The target is large ribosomal subunit protein uL22 from Clavibacter sepedonicus.

Target sequence: MVESIARVRHIRVTPQKARRVVDMIRGKQAEEALAILKFAPQGASEPIYKLVASAMANARVKADASNSFLAEQDLYIAKAFVDEGTTLKRFQPRAQGRAFRINKRTSHITVVLATPDEADVATTAKKASK

Starting nanobody, numbered sequentially along the chain: EVQLAESGGGLVEPGGSLRLSCAASGRDVSIKSMGWGRQAPGKQRELVATISSGGRTSYVDSVKGRFTISRDNAKNTVYLQMNSLKPEDTAVYYCNAFYLNADGEFAKSWGQGTQVTVSS

Here is the predicted structure of the unmutated complex.
């Protein structure tokens, strides 16, 4: 079994908008997820596409370092989630000398790719009982 | 859920050729990729070759240029053409499938295996 993580931080997309895109790909085969994201019109789609592609490349590097053969076709998105990032707080001057705030939420996005566990009967039985 | 039936193994001289076949069957499953692994005596099972439903292939370096994986999507059957066989290729060859099961979860299944022996 191979597991790969990729994270991106401080993306200038609100958590709600990012979650809608992440929800489209959670639990998909990684190759299918890339195809979905390539044609998705949402603005968050491109950074998430790059994130999934990065996780696939990380899985390849990890397998090569352990002298393991990785079938990239067998990767699926095991976990995908969005955390709220730092709010970008800005002040703009106004004619009365008073500043006001502009708040822009950012996001942290995490994707975990995995291959299925094919050798563990006990793990399979536990998963089936859920 | 997925049943895999391998065939085509046997005894062959070095430099010879064999063609392995594996038919996949199962209801309410979506097969995403198929492939072959092998296990030599006293060693761990290793992946040899894979092919996706779209035809993308991957091979372990030790078999590149000698082995060719192909797929008949209409029959859900995968083939492994093994040319220029060496004694080091002696192993039990197992078919595998990566699929989405009826519960919507990814799984990987292995077949029973077929023996390939390369010997003088």
């Amino acid at each position: 079994m191979v597991e790969s993580i990729a994270r991106v931080r401080h993306i200038r997309v609100t958590p709600q908008k990012a979650r809608r895109v992440v929800d489209m790909i959670r639990g998909k085969q990684a190759e299918e997820a890339l195809a979905i994201l390539k044609f998705a019109p949402q603005g968050a789609s491109e950074p998430i596409y790059k994130l999934v592609a990065s996780a696939m490349a990380n899985a390849r590097v990890k397998a090569d370092a352990s002298n393991s053969f990785l079938a990239e076709q067998d990767l699926y998105i095991a976990k995908a989630f969005v955390d709220e990032g730092t709010t970008l707080k800005r002040f703009q001057p106004r004619a009365q000398g008073r500043a006001f705030r502009i708040n822009k939420r950012t996001s942290h996005i995490t994707v975990v790719l995995a291959t299925p566990d094919e050798a563990d009967v006990a793990t399979t039985a536990k998963k089936a009982s859920k | 859920e997925v049943q895999l039936a391998e065939s085509g193994g046997g005894l062959v001289e070095p430099g010879g050729s064999l063609r392995l076949s594996c038919a996949a069957s199962g209801r309410d499953v979506s097969i995403k990729s198929m492939g072959w692994g092998r296990q030599a005596p006293g060693k761990q099972r290793e992946l040899v070759a894979t092919i996706s439903s779209g035809g993308r292939t991957s091979y372990v370096d030790s078999v590149k240029g000698r082995f060719t994986i192909s797929r008949d999507n209409a029959k859900n059957t995968v083939y492994l053409q093994m040319n220029s066989l060496k004694p080091e290729d002696t192993a039990v060859y197992y078919c595998n499938a990566f699929y989405l099961n009826a519960d919507g979860e990814f799984a990987k299944s292995w077949g029973q295996g077929t023996q390939v022996t390369v010997s003088s």

All structures here are models, and every effect on binding is computed from them rather than measured.

The first mutant, p.Phe98Tyr/p.Phe106Ile, changes two rings in the binder's CDR3 loop. Phe98 rests against target Gln29, Gln73, Asp74 and Pro116, and Phe106 against target Lys28, Gln29 and Tyr76. What the pair does, basically, is cut predicted binding sharply. No reliable pose emerges. The added hydroxyl may crowd position 98, or isoleucine may cover too little surface, but the effects cannot be separated. The starting design remains the running best.

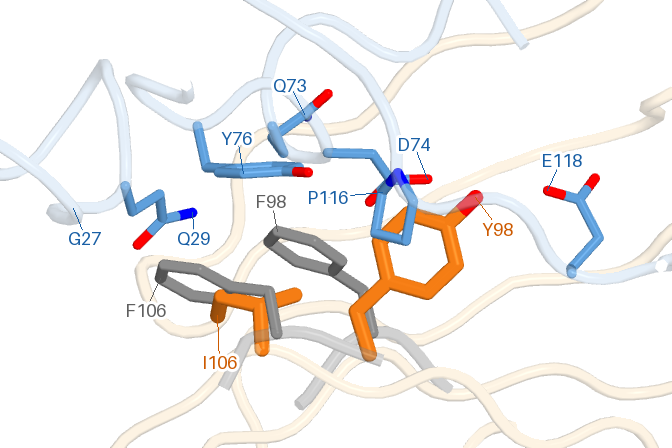
The p.Phe98Tyr/p.Phe106Ile mutant laid onto the earlier pose, with old side chains gray, new ones orange, and target residues including Gln29, Asp74 and Tyr76 blue. Dashes in these pictures mark polar contacts in a single prediction; the text follows the consensus of the predictions, so the two can differ.

In CDR1, p.Ser33Tyr replaces a serine that only grazes target Gln73 and Asp74. It would seem that this leaves predicted affinity far lower. The model cannot place the binder with confidence, perhaps because the bulky ring is hard to accommodate in this version of the interface. The serine stays.

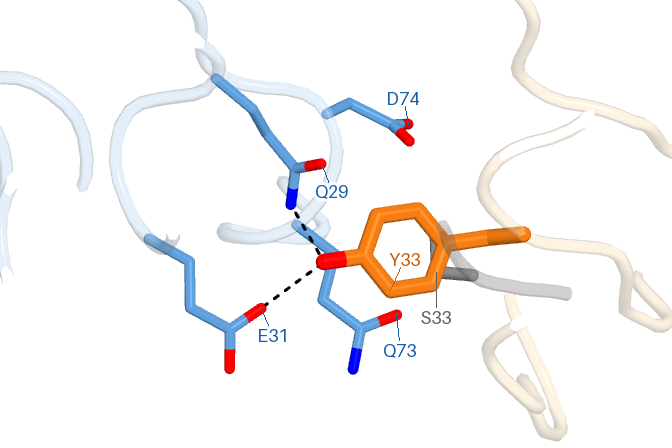
Position 33 in p.Ser33Tyr, with target Gln29, Glu31, Gln73 and Asp74.

The replacement p.Asn96His alters a CDR3 residue with no lasting target contact. Bottom line on this mutant: improved predicted binding. His96 lies against target Phe69 and Asp74 and hydrogen bonds to Asp74, although binder Lys108 gives up its salt bridge to that aspartate. Histidine probably suits the spot because it offers both a flat ring and a hydrogen bond donor. This becomes the running best.

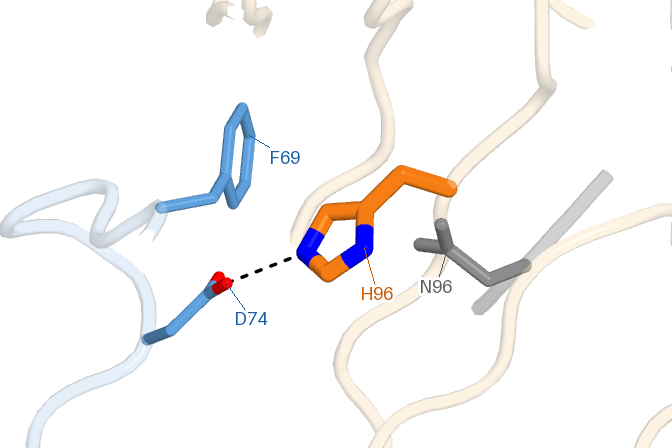
Position 96 in p.Asn96His, with target Phe69 and Asp74.

Next, p.Arg56Asn/p.Phe106Trp replaces the CDR2 arginine that forms a salt bridge with target Glu31, along with the ring lying on target Lys28, Gln29 and Tyr76. Introduced into this binder, the pair is a predicted improvement. Asn56 only brushes Glu31, while Trp106 keeps the old packing and adds a hydrogen bond to the backbone of target Gly27. The indole NH, which phenylalanine lacks, is a plausible source of the gain, though neither replacement is tested alone. Both join the running best.

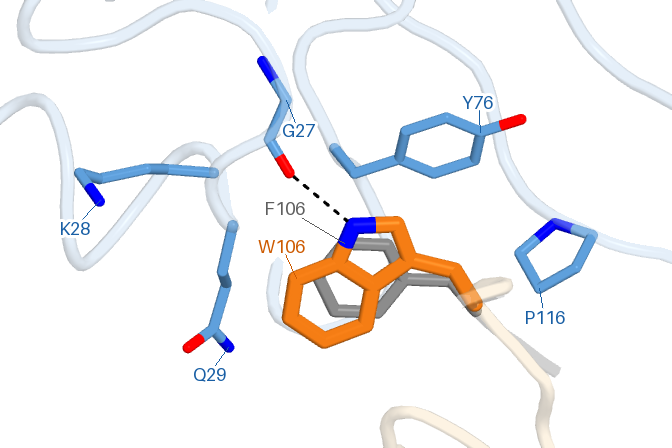
The p.Phe106Trp replacement, with target Gly27, Lys28, Gln29 and Tyr76.

With p.Lys108Gln, CDR3 loses a lysine that touches target Asp74, Pro116, Asp117 and Glu118 and hydrogen bonds to target Thr115. In this variant, the binder's modelled hold is much weaker. Gln108 bonds to the Pro116 backbone but loses Asp74, Thr115 and Asp117, and binder His96 loses its hydrogen bond to Asp74. A long, positive side chain likely fits this acidic patch better than a neutral amide. Lys108 is retained.

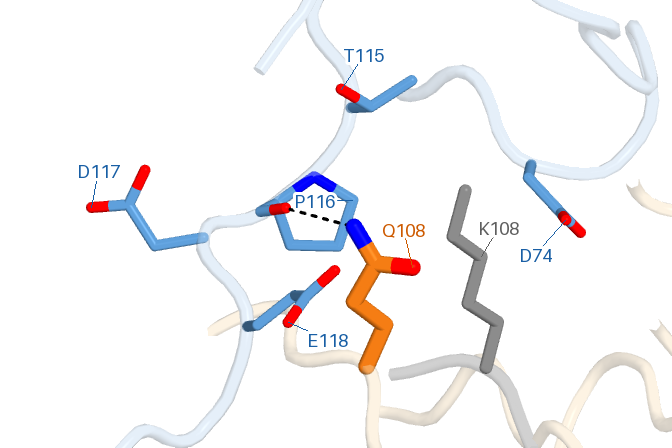
Position 108 in p.Lys108Gln, with target Asp74 and Thr115 through Glu118.

The mutant p.Asn56Leu/p.Phe98Asp changes the asparagine at the fringe of target Glu31 and the ring nestled among target Gln29, Gln73, Asp74, Tyr76 and Pro116. In this binder, the combination greatly reduces expected binding. It yields no dependable pose. Trading a ring for a negative charge beside Asp74 looks costly, though the leucine may contribute. Neither is kept.

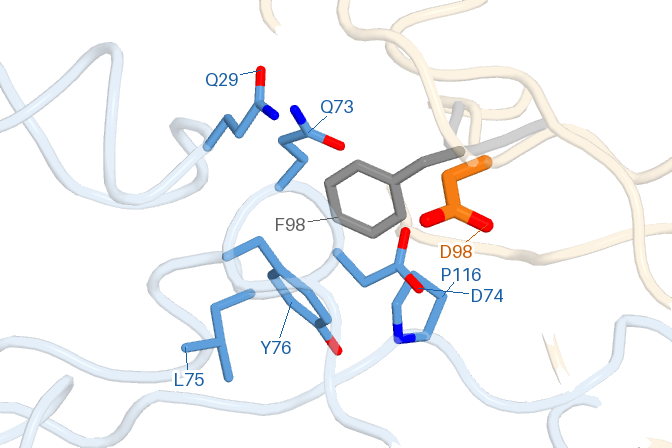
The p.Phe98Asp replacement, with target Gln29, Gln73 through Tyr76, and Pro116.

Now p.Ser33Tyr is tried on the updated running best, where Ser33 hydrogen bonds to target Gln29 and touches target Gln73. What it does here is boost predicted binding. Tyr33 leans on Gln73 and hydrogen bonds to target Asp74. Elsewhere, binder Lys32 gains a salt bridge with target Glu32, and binder Arg45 reaches target Phe69. The same replacement fared very badly in the starting design, so the intervening changes at binder positions 56, 96 and 106 presumably create a setting in which the ring fits. Tyr33 enters the running best.

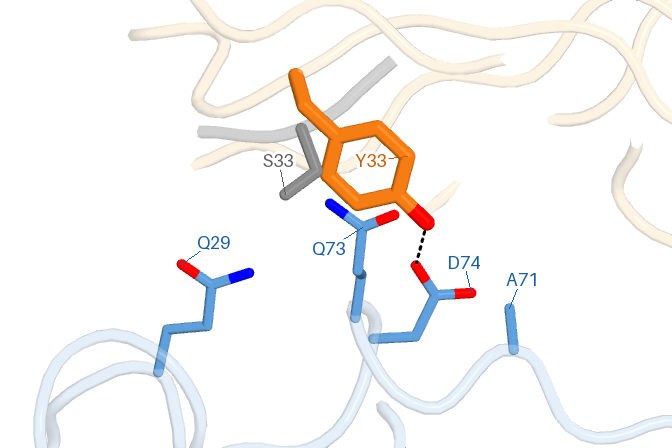
Position 33 in p.Ser33Tyr, with target Gln29, Ala71, Gln73 and Asp74.

In p.Trp106Val, valine replaces the indole that bonds to the target's Gly27 backbone and covers its Gln29, Tyr76 and Pro116. This would seem to leave computed affinity far lower. No trustworthy pose is found. Valine is probably too small to span this surface, and its side chain cannot donate a hydrogen bond. Trp106 stays.

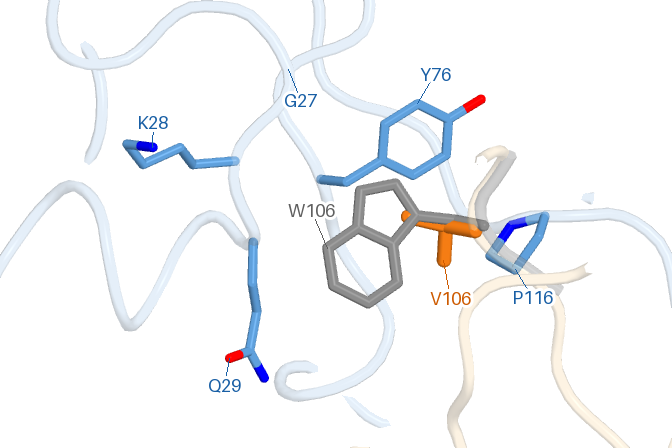
The p.Trp106Val mutant laid onto the earlier pose, with target Gly27, Gln29, Tyr76 and Pro116.

The pair p.Phe98Tyr/p.Lys108Arg alters the ring on target Gln29, Asp74 and Pro116 and the lysine now resting on target Pro116 and Glu118. Bottom line: much poorer predicted binding. The binder's placement becomes uncertain although both replacements are conservative. Tyr98 has now appeared in two such mutants, which casts suspicion on its hydroxyl without clearing the bulkier arginine. The running best is unchanged.

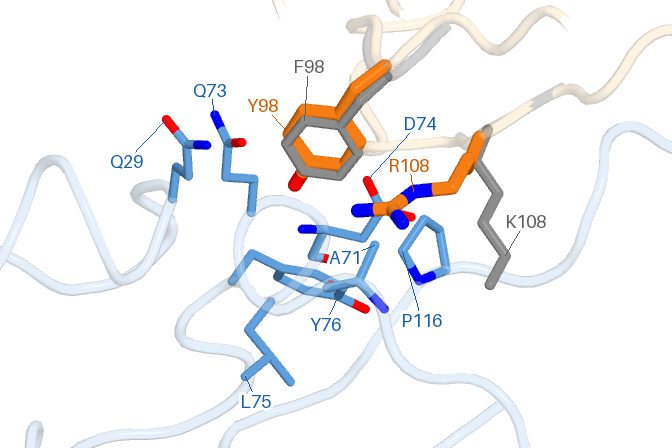
The p.Phe98Tyr/p.Lys108Arg mutant laid onto the earlier pose, with target Gln29, Asp74, Tyr76 and Pro116.

Further along CDR3, p.Ser109Asp replaces a serine that makes no consistent target contact. Introduced into this binder, it is a setback for predicted binding. Asp109 just skims target Ala119, which explains little, though repulsion from the target's nearby Asp117 and Glu118 is possible. The serine remains.

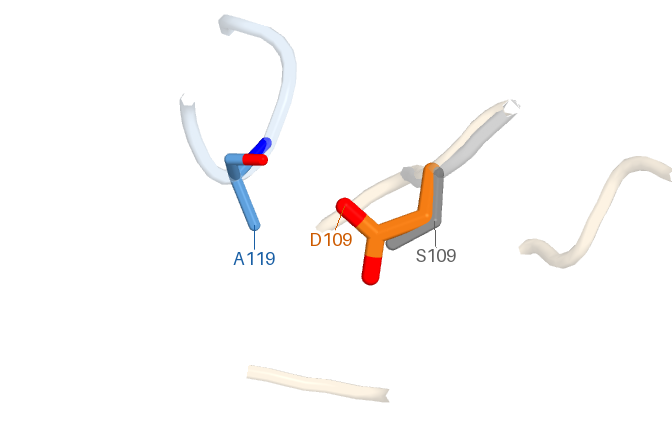
Position 109 in p.Ser109Asp, with target Ala119.

The replacement p.Ala107Leu enlarges a CDR3 residue in glancing contact with target Pro116. In this variant, the binder's hold is predicted to be weaker. Leu107 only grazes target Pro116 and Asp117, while binder Lys108 gains a backbone hydrogen bond with Asp117. These contacts do not account for the loss. Ala107 is kept.

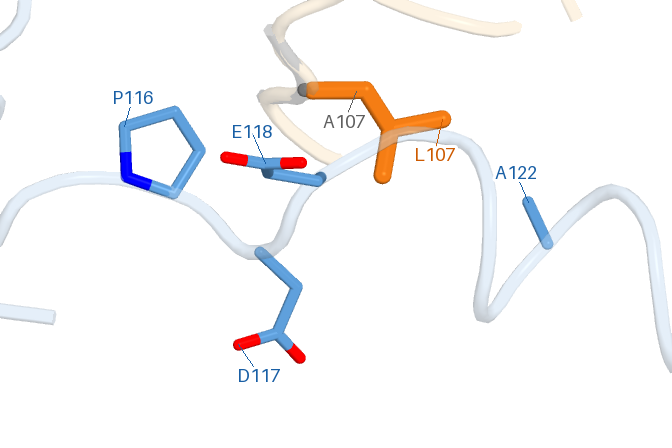
Position 107 in p.Ala107Leu, with target Pro116, Asp117, Glu118 and Ala122.

With p.Phe98Leu/p.Trp106Arg, the binder exchanges both CDR3 rings that share target Gln29 and Pro116. In this binder, the pair severely reduces modelled binding. No convincing pose remains. Leucine preserves hydrophobicity and arginine can donate hydrogen bonds, but neither offers an aromatic face, and arginine may be repelled by target Lys28. Their separate costs are unknown, and both rings stay.

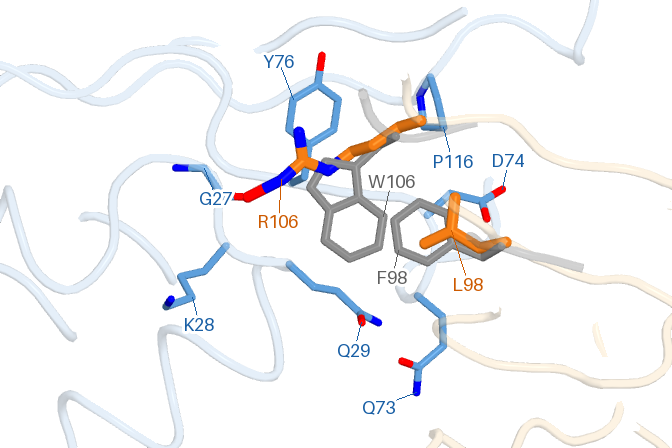
The p.Phe98Leu/p.Trp106Arg replacements, with target Gly27, Lys28, Gln29, Tyr76 and Pro116.

Back in CDR1, p.Tyr33Asp replaces the tyrosine that leans on target Gln73 and bonds to target Asp74. What this does, basically, is lower predicted binding drastically. The model settles on no clear pose. Aspartate likely brings negative charge too close to Asp74 while giving up the ring and its hydrogen bond donor. Tyr33 is retained.

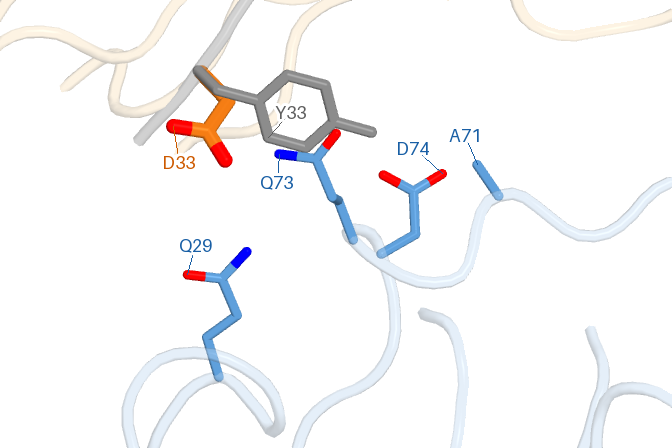
The p.Tyr33Asp mutant laid onto the earlier pose, with target Gln29, Ala71, Gln73 and Asp74.

The mutant p.Tyr33Leu/p.Phe98Met changes that same tyrosine along with the phenylalanine against target Gln29, Asp74 and Pro116. It would seem to leave expected affinity much lower. Again the pose is unreliable. Leucine cannot hydrogen bond to Asp74, and flexible methionine may substitute poorly for a rigid ring, so either could be responsible. The running best stands.

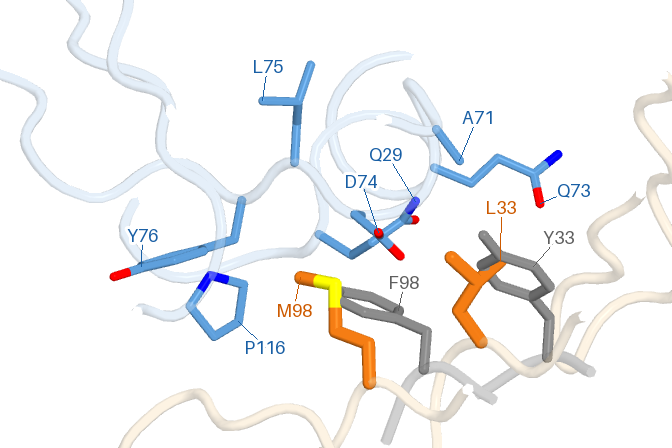
The p.Tyr33Leu/p.Phe98Met replacements, with target Gln29, Gln73, Asp74 and Pro116.

In p.Lys32Tyr, CDR1 loses a lysine that touches target Gln29 and forms a salt bridge with target Glu32. Bottom line on this replacement: poorer predicted binding. Tyr32 keeps the Gln29 contact and adds a hydrogen bond there, but that apparently does not repay the lost charge pairing. Lys32 stays.

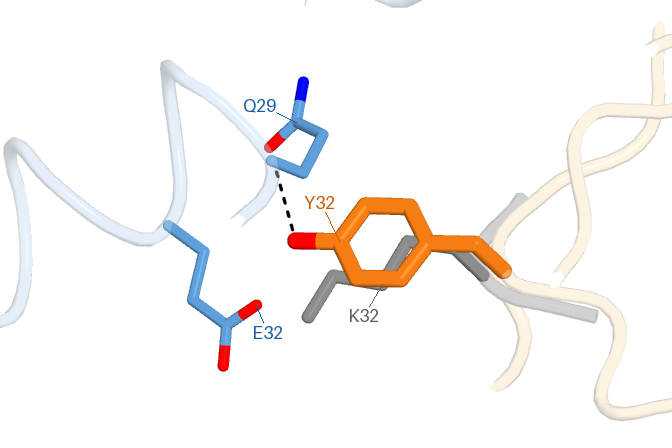
Position 32 in p.Lys32Tyr, with target Gln29 and Glu32.

The pair p.Tyr33Ser/p.His96Asn restores the starting residues in place of two side chains that hydrogen bond to target Asp74. Introduced into this binder, it is a large predicted setback. Ser33 still bonds to Asp74, but Asn96 makes no lasting contact. The pose shifts, separating framework Gln44 from target Asn67, and framework Arg45 and Trp110 from target Phe69. Together, the two rings seem to help set the binder's orientation, and both are kept.

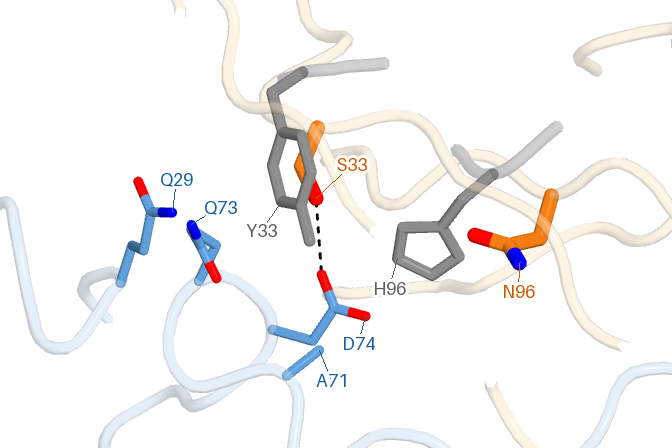
The p.Tyr33Ser/p.His96Asn replacements, with target Gln29, Ala71, Gln73 and Asp74.

The best design overall carries p.Ser33Tyr/p.Arg56Asn/p.Asn96His/p.Phe106Trp. It has a confidently modelled interface and is predicted to bind far better than the start.

Its sequence is: EVQLAESGGGLVEPGGSLRLSCAASGRDVSIKYMGWGRQAPGKQRELVATISSGGNTSYVDSVKGRFTISRDNAKNTVYLQMNSLKPEDTAVYYCHAFYLNADGEWAKSWGQGTQVTVSS

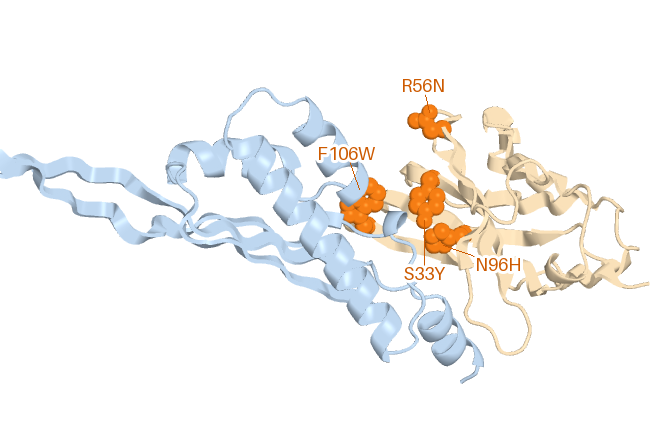
The final complex, with the target pale blue, the binder pale orange, and side chains that differ from the start as orange spheres.

For this target, the predictions favor aromatic side chains at binder positions 98 and 106, covering target Gln29, Tyr76 and Pro116, with tryptophan at 106 also bonding to the Gly27 backbone. Phenylalanine looks safest at 98, although it was only ever replaced alongside another residue. Target Asp74 is best served by rings that donate hydrogen bonds: binder His96 and, once the other favorable changes are present, Tyr33. Binder lysines at 32 and 108 suit target Glu32 and the acidic loop around Glu118, while framework Arg45 and Trp110 rest on target Phe69. The predictions argue against negative charge near the target's acidic residues, non-aromatic substitutes for the interface rings, and extra bulk at binder position 107.